# Reading a nanobody interface: the flagellar rod protein FlgB

The target is FlgB from Bacillota, a rod protein of the flagellar basal body.

Target sequence: MLRGIYNNVDFYKKALDGTWERHKAITNNIANENTPNYKRKVVTFEDQLKQSVQNSRINLMKTHEKHIGSGTSHFAPRVMEDKSTSYRLDGNNVNSDTESANLAINNIMYDTLIKQVIGEFDKIKNVIAEGSK

Starting nanobody (VHH): QVQLQESGGGLVQAGGSLRLSCAASGNIYSGDVMGWYRQAPGKEREFVAGIRRIPGTYADSVKGRFTISRDNAKNTVYLQMNSLKPEDTAVYYCAARRLESVSDYWGQGTQVTVSS

A model of the two together, with the target as the first chain:
Amino acid sequence: MLRGIYNNVDFYKKALDGTWERHKAITNNIANENTPNYKRKVVTFEDQLKQSVQNSRINLMKTHEKHIGSGTSHFAPRVMEDKSTSYRLDGNNVNSDTESANLAINNIMYDTLIKQVIGEFDKIKNVIAEGSK
Amino acid sequence: QVQLQESGGGLVQAGGSLRLSCAASGNIYSGDVMGWYRQAPGKEREFVAGIRRIPGTYADSVKGRFTISRDNAKNTVYLQMNSLKPEDTAVYYCAARRLESVSDYWGQGTQVTVSS
Repeated sequence: MLRGIYNNVDFYKKALDGTWERHKAITNNIANENTPNYKRKVVTFEDQLKQSVQNSRINLMKTHEKHIGSGTSHFAPRVMEDKSTSYRLDGNNVNSDTESANLAINNIMYDTLIKQVIGEFDKIKNVIAEGSK
Repeated sequence: QVQLQESGGGLVQAGGSLRLSCAASGNIYSGDVMGWYRQAPGKEREFVAGIRRIPGTYADSVKGRFTISRDNAKNTVYLQMNSLKPEDTAVYYCAARRLESVSDYWGQGTQVTVSS
């Protein structure tokens, strides 16, 4: 069972940053539902997050003597334009029902992450609060 | 080191409102998570609300009635509790987690009592 406390905090921070960037993109898409020629923004980060976690575990095992990785070791959520075609005559490809559903999904992920971050899964906190001063 | 100081608890009649405050001293930053838990007599501590950068996250039992907000300039988090019910009676704890470390912090708690 892996309990890398350092890795857990890093994972949650990266995941929360990703959900924050996605939240901003979706709310901007909704706000631009009526903007001619607007192309919706999409944020992706989950595959990059998985890779960042795997690379951190490898680096810890190797004791960093080898090298500090520069490529896939840095986590930055990507904001991209979805330039797909639209059925709308104004060139806007926002579908407000789809954006609202994506916002709800993202909010569920964010809510779960916040509850996990501030929750009681941290055994050190529970032991300190109940067993020592 | 972070210290959390709750205030604003007390006795209120059902349907009333209270506003809890939690002032953090020490190194809590806008990127860190703050929130509230509560523990009723004989029950386990339960999540109430949390906040980072996106507007707040709530337990289902308080959604629509409670509002969490944060003033980063004062390093303070607030819990506005409206339409209070007797089942909201509990000790309310402020909590904070630094995302740069594995450190979690808890306040001493403030009693909220809702009379019917």

Residues are numbered sequentially along each chain, not by an antibody scheme. All structures are computed, and so is every judgment that a change strengthens, weakens or preserves binding.

The starting design lies across two helical stretches of the target. From CDR2, Arg52 and Arg53 form salt bridges with target Asp17, Ile54 rests against target Trp20, His23 and Tyr110, and Thr57 hydrogen-bonds to target Asp111. Val33 of CDR1 and the framework's Tyr37 and Phe47 cover the area around target Ile118. CDR3 reaches target Val9, Lys13, Val117 and Phe121, while framework Trp106 meets target Lys125.

Each candidate is made from, and compared with, the best design so far, called the template. Changes always refer to binder residues.

## 1. R52Y and I54P

R52Y and I54P in the binder, when compared with the template, produce looser predicted binding. The candidate has no reliable placement, so we can reason only from what is removed in CDR2. Tyrosine cannot reproduce Arg52's salt bridge to target Asp17, and proline restricts the backbone where Ile54 hydrogen-bonds to target Tyr110. Either could be responsible.

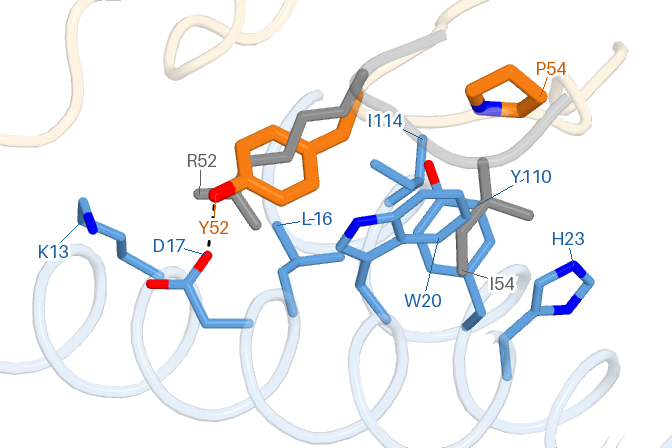
R52Y and I54P near target Asp17, Trp20 and Tyr110, with old side chains gray, new ones orange and target residues blue. In every panel, a dashed line is a polar contact in that particular model; some don't hold up in repeat predictions, and the text doesn't count them.

## 2. D104E

As for D104E, the binder carrying it is predicted to bind far more tightly. In CDR3, Asp104 has no consistent contact, whereas Glu104 just reaches target Ile118 and Lys125. An extra methylene may bring the negative charge nearer the lysine, although such light contacts hardly explain so large a gain. This candidate becomes the template.

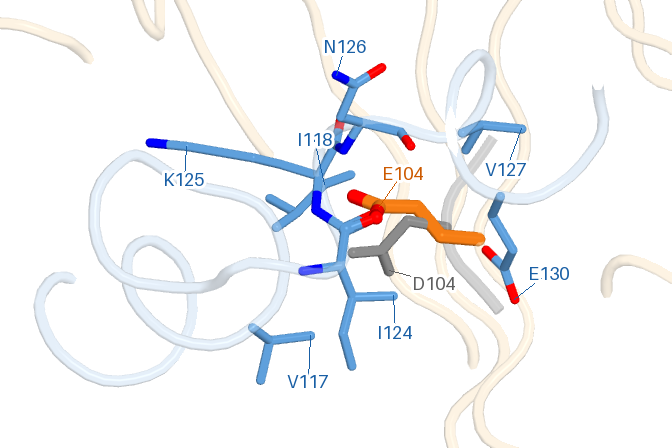
D104E with target Ile118 and Lys125.

## 3. R98W and S103N

Due to R98W and S103N, the modelled interaction is severely undermined. Neither original CDR3 residue holds a steady contact, and the candidate cannot be placed with confidence, so contacts offer no explanation. The pair may disturb the loop's shape. We keep the template.

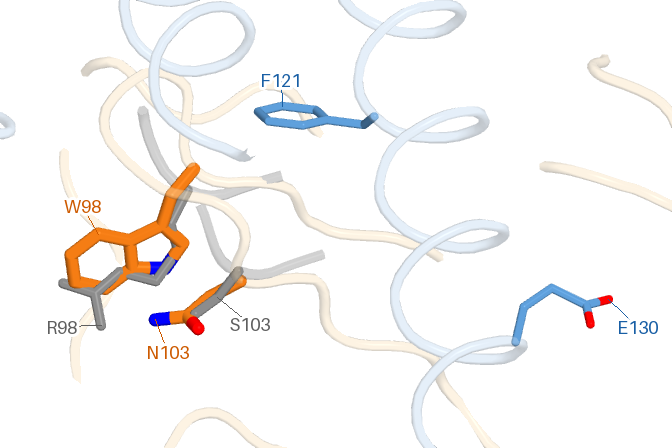
R98W and S103N with target Phe121 and Glu130.

## 4. R97K

Given R97K, the model would expect greatly diminished binding. Arg97 of CDR3 lies against target Val117 in the template; with lysine, the binding geometry is uncertain. Charge is preserved, so positive charge alone is evidently not enough. Lysine may simply present its charge less comfortably beside this nonpolar surface.

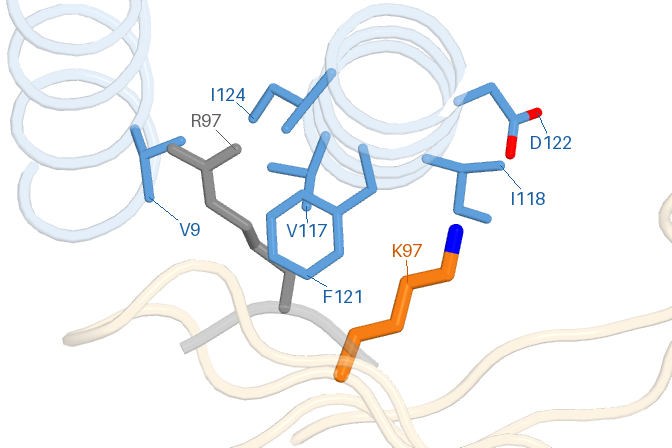
R97K among target Val117, Phe121 and Asp122.

## 5. R52Y

Introduced by itself, R52Y is a large setback for predicted binding. Tyr52 keeps the contact with target Leu16 and the backbone hydrogen bond to Tyr110, and adds packing against Tyr110 and Ile114. However, the salt bridge to target Asp17 becomes an ordinary hydrogen bond. Elsewhere, binder Ile54 loses its backbone hydrogen bond, and binder Lys63 approaches the like-charged target Lys115. The likely lesson is that added packing does not repay the lost charge pair.

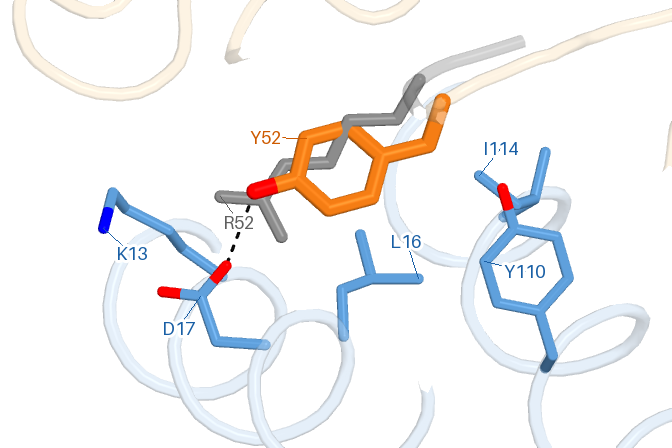
R52Y beside target Leu16, Asp17, Tyr110 and Ile114.

## 6. P55E

With P55E in place, the binder is predicted to underperform the template badly. Pro55 in CDR2 only brushes target His23 and Tyr110, and no dependable structure emerges with glutamate. A longer, charged side chain may fit poorly at this point in the loop.

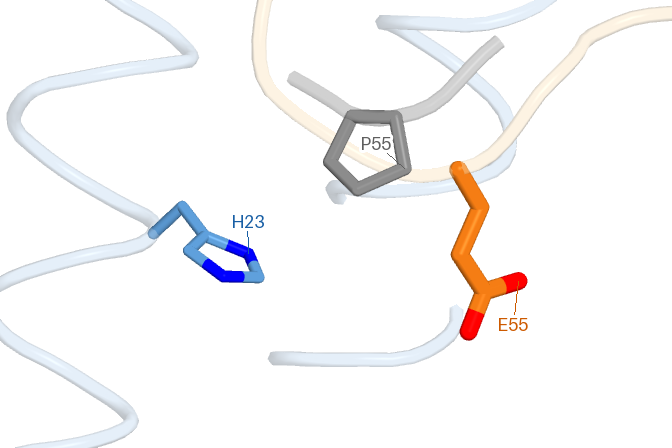
P55E next to target His23.

## 7. I54L

I54L in the binder, when compared with the template, produces far looser predicted binding. Ile54 nestles against target Trp20, His23 and Tyr110, while the leucine candidate finds no convincing position. The two residues are isomers, so the difference plausibly lies in shape: isoleucine branches closer to the backbone.

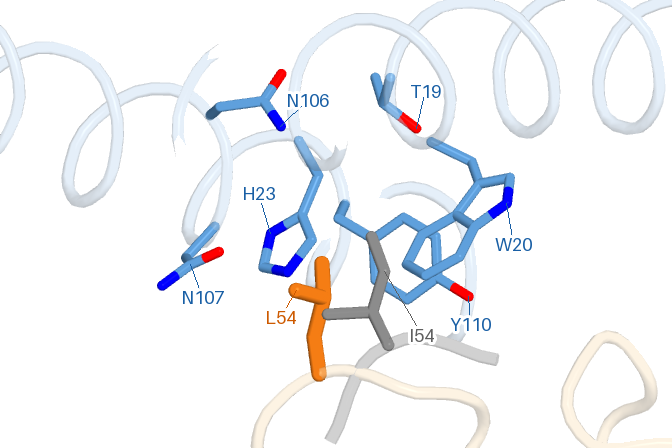
I54L among target Trp20, His23 and Tyr110.

## 8. G50I and R53Y

Turning to G50I and R53Y, this binder is expected to hold the target much more loosely. In the template's CDR2, Gly50 grazes target Ile114, and Arg53 pairs with Asp17 while leaning on Trp20. The new arrangement is uncertain. Crowding at position 50 and a lost salt bridge are both possible causes, and we cannot separate them.

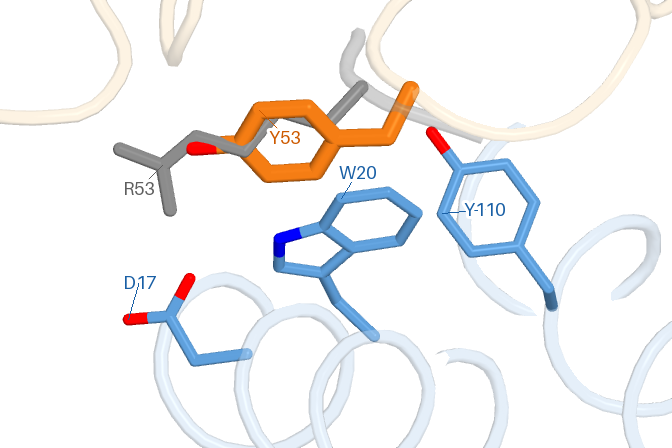
R53Y with target Asp17, Trp20 and Tyr110.

## 9. S30E and P55G

Due to S30E and P55G, the predicted interaction is reinforced. Position 30 in CDR1 has no lasting contact before or after. Gly55 retains a light touch on target Tyr110 but not on His23. Binder Arg52 gains packing with target Ile114, and binder Arg97 a salt bridge to Asp122, while binder Thr57 loses packing with Asp111. Glycine may let CDR2 settle differently, but neither change is tested alone. Both enter the template.

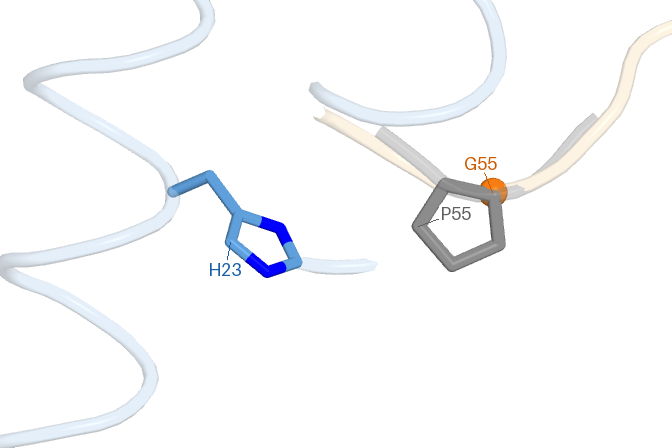
P55G next to target His23.

## 10. V33T

Given V33T, the model would expect sharply diminished binding. Val33 in CDR1 now only skims target Ile114, and the threonine candidate has no trustworthy placement. Threonine is about the same size but swaps a methyl for a hydroxyl, which probably lacks a partner on this hydrophobic patch.

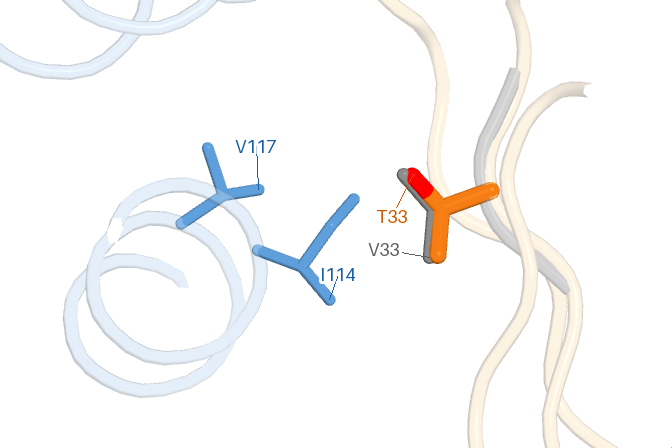
V33T near target Ile114 and Val117, with the variant laid onto the earlier design's pose.

## 11. R53V and L99R

Introduced together, R53V and L99R are a major setback for predicted binding, and the complex is left ill-defined. Valine cannot supply Arg53's salt bridge to target Asp17. In CDR3, Leu99 sits against target Val9, Lys13 and Phe121, so arginine would put a positive charge beside a lysine and nonpolar groups. Either change could do the damage.

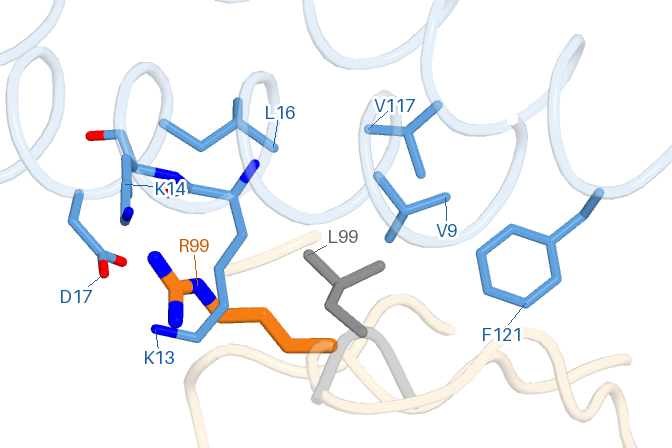
L99R near target Val9, Lys13 and Phe121, with the variant laid onto the earlier design's pose.

## 12. I54L and L99F

With I54L and L99F in place, the binder is predicted to underperform the template. Leu54 keeps isoleucine's packing partners but loses the backbone hydrogen bond to target Tyr110. Phe99 keeps leucine's partners and adds target Val117. Meanwhile, binder Val102 loses target Val9, and binder Arg52 nears the like-charged Lys13. I54L was unfavorable on an earlier template, so it is a reasonable suspect, but the effect of L99F alone is unknown.

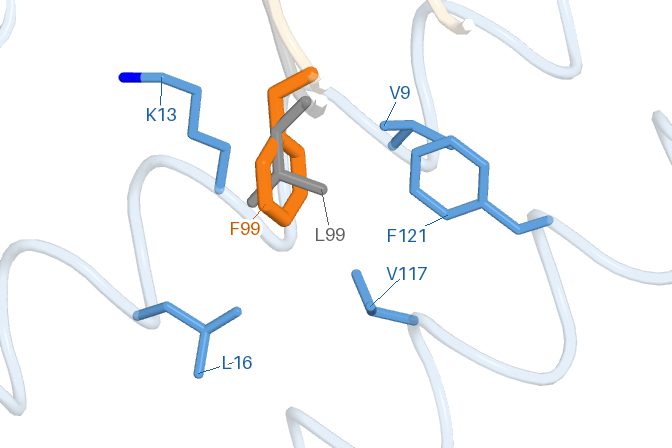
L99F among target Val9, Lys13, Val117 and Phe121.

## 13. V33I

V33I in the binder, when compared with the template, produces roughly equivalent predicted binding. Ile33 presses against target Ile114 and Val117, where valine made only a glancing contact. Taken with V33T, this suggests that nonpolar character matters more here than added size. The template keeps valine.

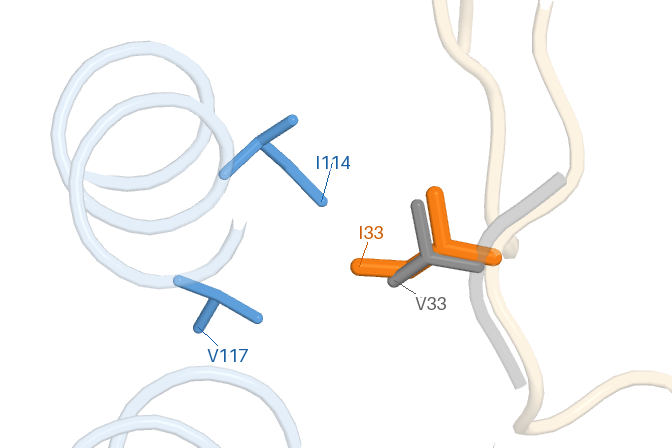
V33I with target Ile114 and Val117.

## 14. R97L

As for R97L, this binder is predicted to grip the target more tightly. Leu97 preserves the contact with target Phe121 but gives up the salt bridge to Asp122. Binder Glu104 now forms a salt bridge with target Lys125, and binder Arg45 no longer sits close to that like charge. In CDR2, Ile54 gains target Thr19 while losing its backbone hydrogen bond, and Thr57 regains packing with target Asp111.

Considering lysine's result too, we can infer that this position suits a hydrophobic side chain better than a charged one. The candidate becomes the template.

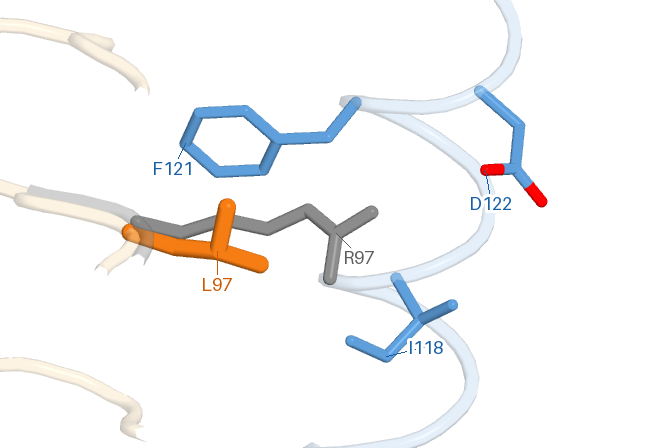
R97L with target Ile118, Phe121 and Asp122.

## 15. L97F

Due to L97F, the contacts shift, but predicted binding is essentially undisturbed. Phe97 touches target Ile118 as well as Phe121. However, binder Glu104 and Trp106 lose their salt bridge and packing, respectively, with target Lys125. These effects may cancel, and leucine stays.

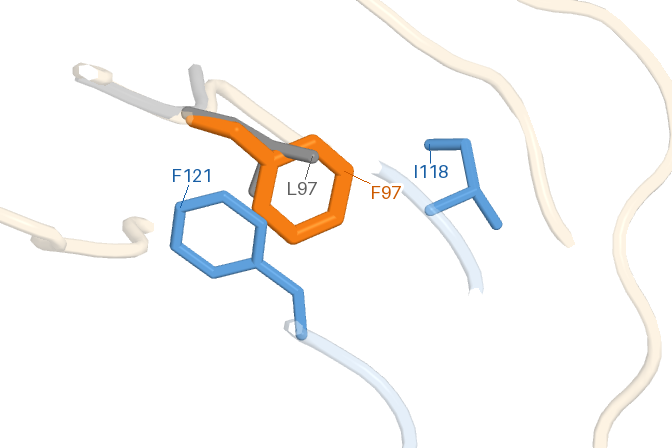
L97F with target Ile118 and Phe121.

## 16. V33I and V102L

Given V33I and V102L, the model would expect largely unaltered binding. Ile33 again meets target Ile114 and Val117. In CDR3, Leu102 keeps valine's contacts with target Tyr6, Val9 and Phe121 and adds Ile5 and Ile124. More contact need not mean better predicted binding, and the template stands.

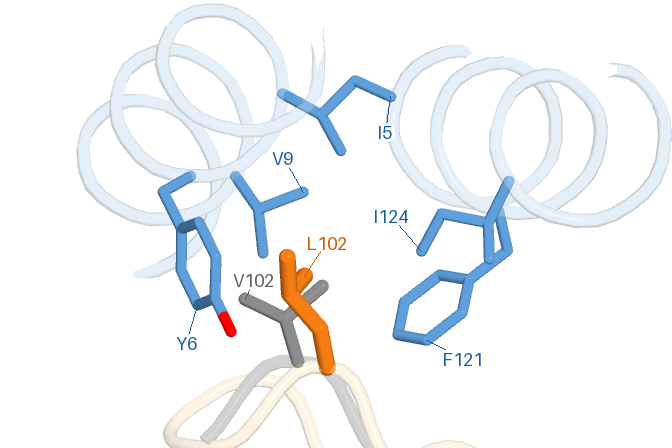
V102L among target Ile5, Tyr6, Val9, Phe121 and Ile124.

## The resulting design

The best design is candidate 14, carrying S30E, P55G, R97L and D104E. Its interface is modelled with confidence, and it is predicted to bind far better than the starting design.

Final sequence: QVQLQESGGGLVQAGGSLRLSCAASGNIYEGDVMGWYRQAPGKEREFVAGIRRIGGTYADSVKGRFTISRDNAKNTVYLQMNSLKPEDTAVYYCAALRLESVSEYWGQGTQVTVSS

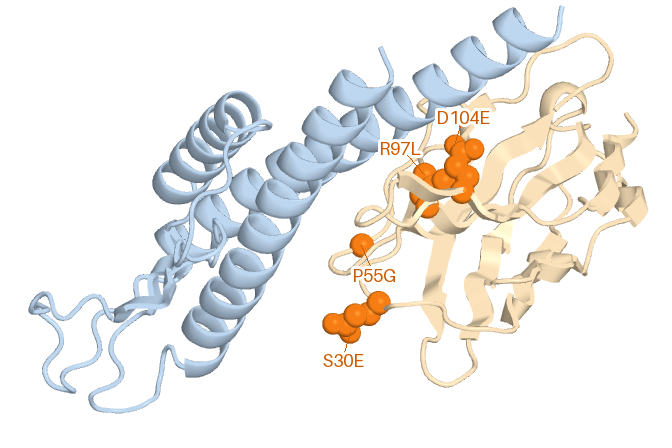
The final complex, with the target pale blue, the binder pale orange and side chains that differ from the start as orange spheres.

## What the target asks of a binder

Around target Asp17, the predictions favor arginines at binder positions 52 and 53, with direct evidence for 52; position 53 was changed only alongside others. They favor isoleucine at 54 against target Trp20, His23 and Tyr110. Glycine at 55, tested only with Glu30, is accommodated and hydrogen-bonds through the backbone to Tyr110. Binder Thr57 and Phe47, never varied, contact target Asp111 and Ile118, respectively.

Along target Val9, Ile114, Val117 and Phe121, the predictions favor nonpolar side chains: valine or isoleucine at binder position 33 and leucine or phenylalanine at 97, with Leu99 and Val102 completing the patch. At its edge, they favor glutamate at 104, long enough to reach target Lys125.

They argue against threonine at 33, tyrosine at 52, leucine at 54, glutamate at 55 and lysine at 97, and against the R98W and S103N pair, despite the original residues' lack of steady contacts. Enlarging a side chain that is already hydrophobic brings no clear predicted gain in these candidates.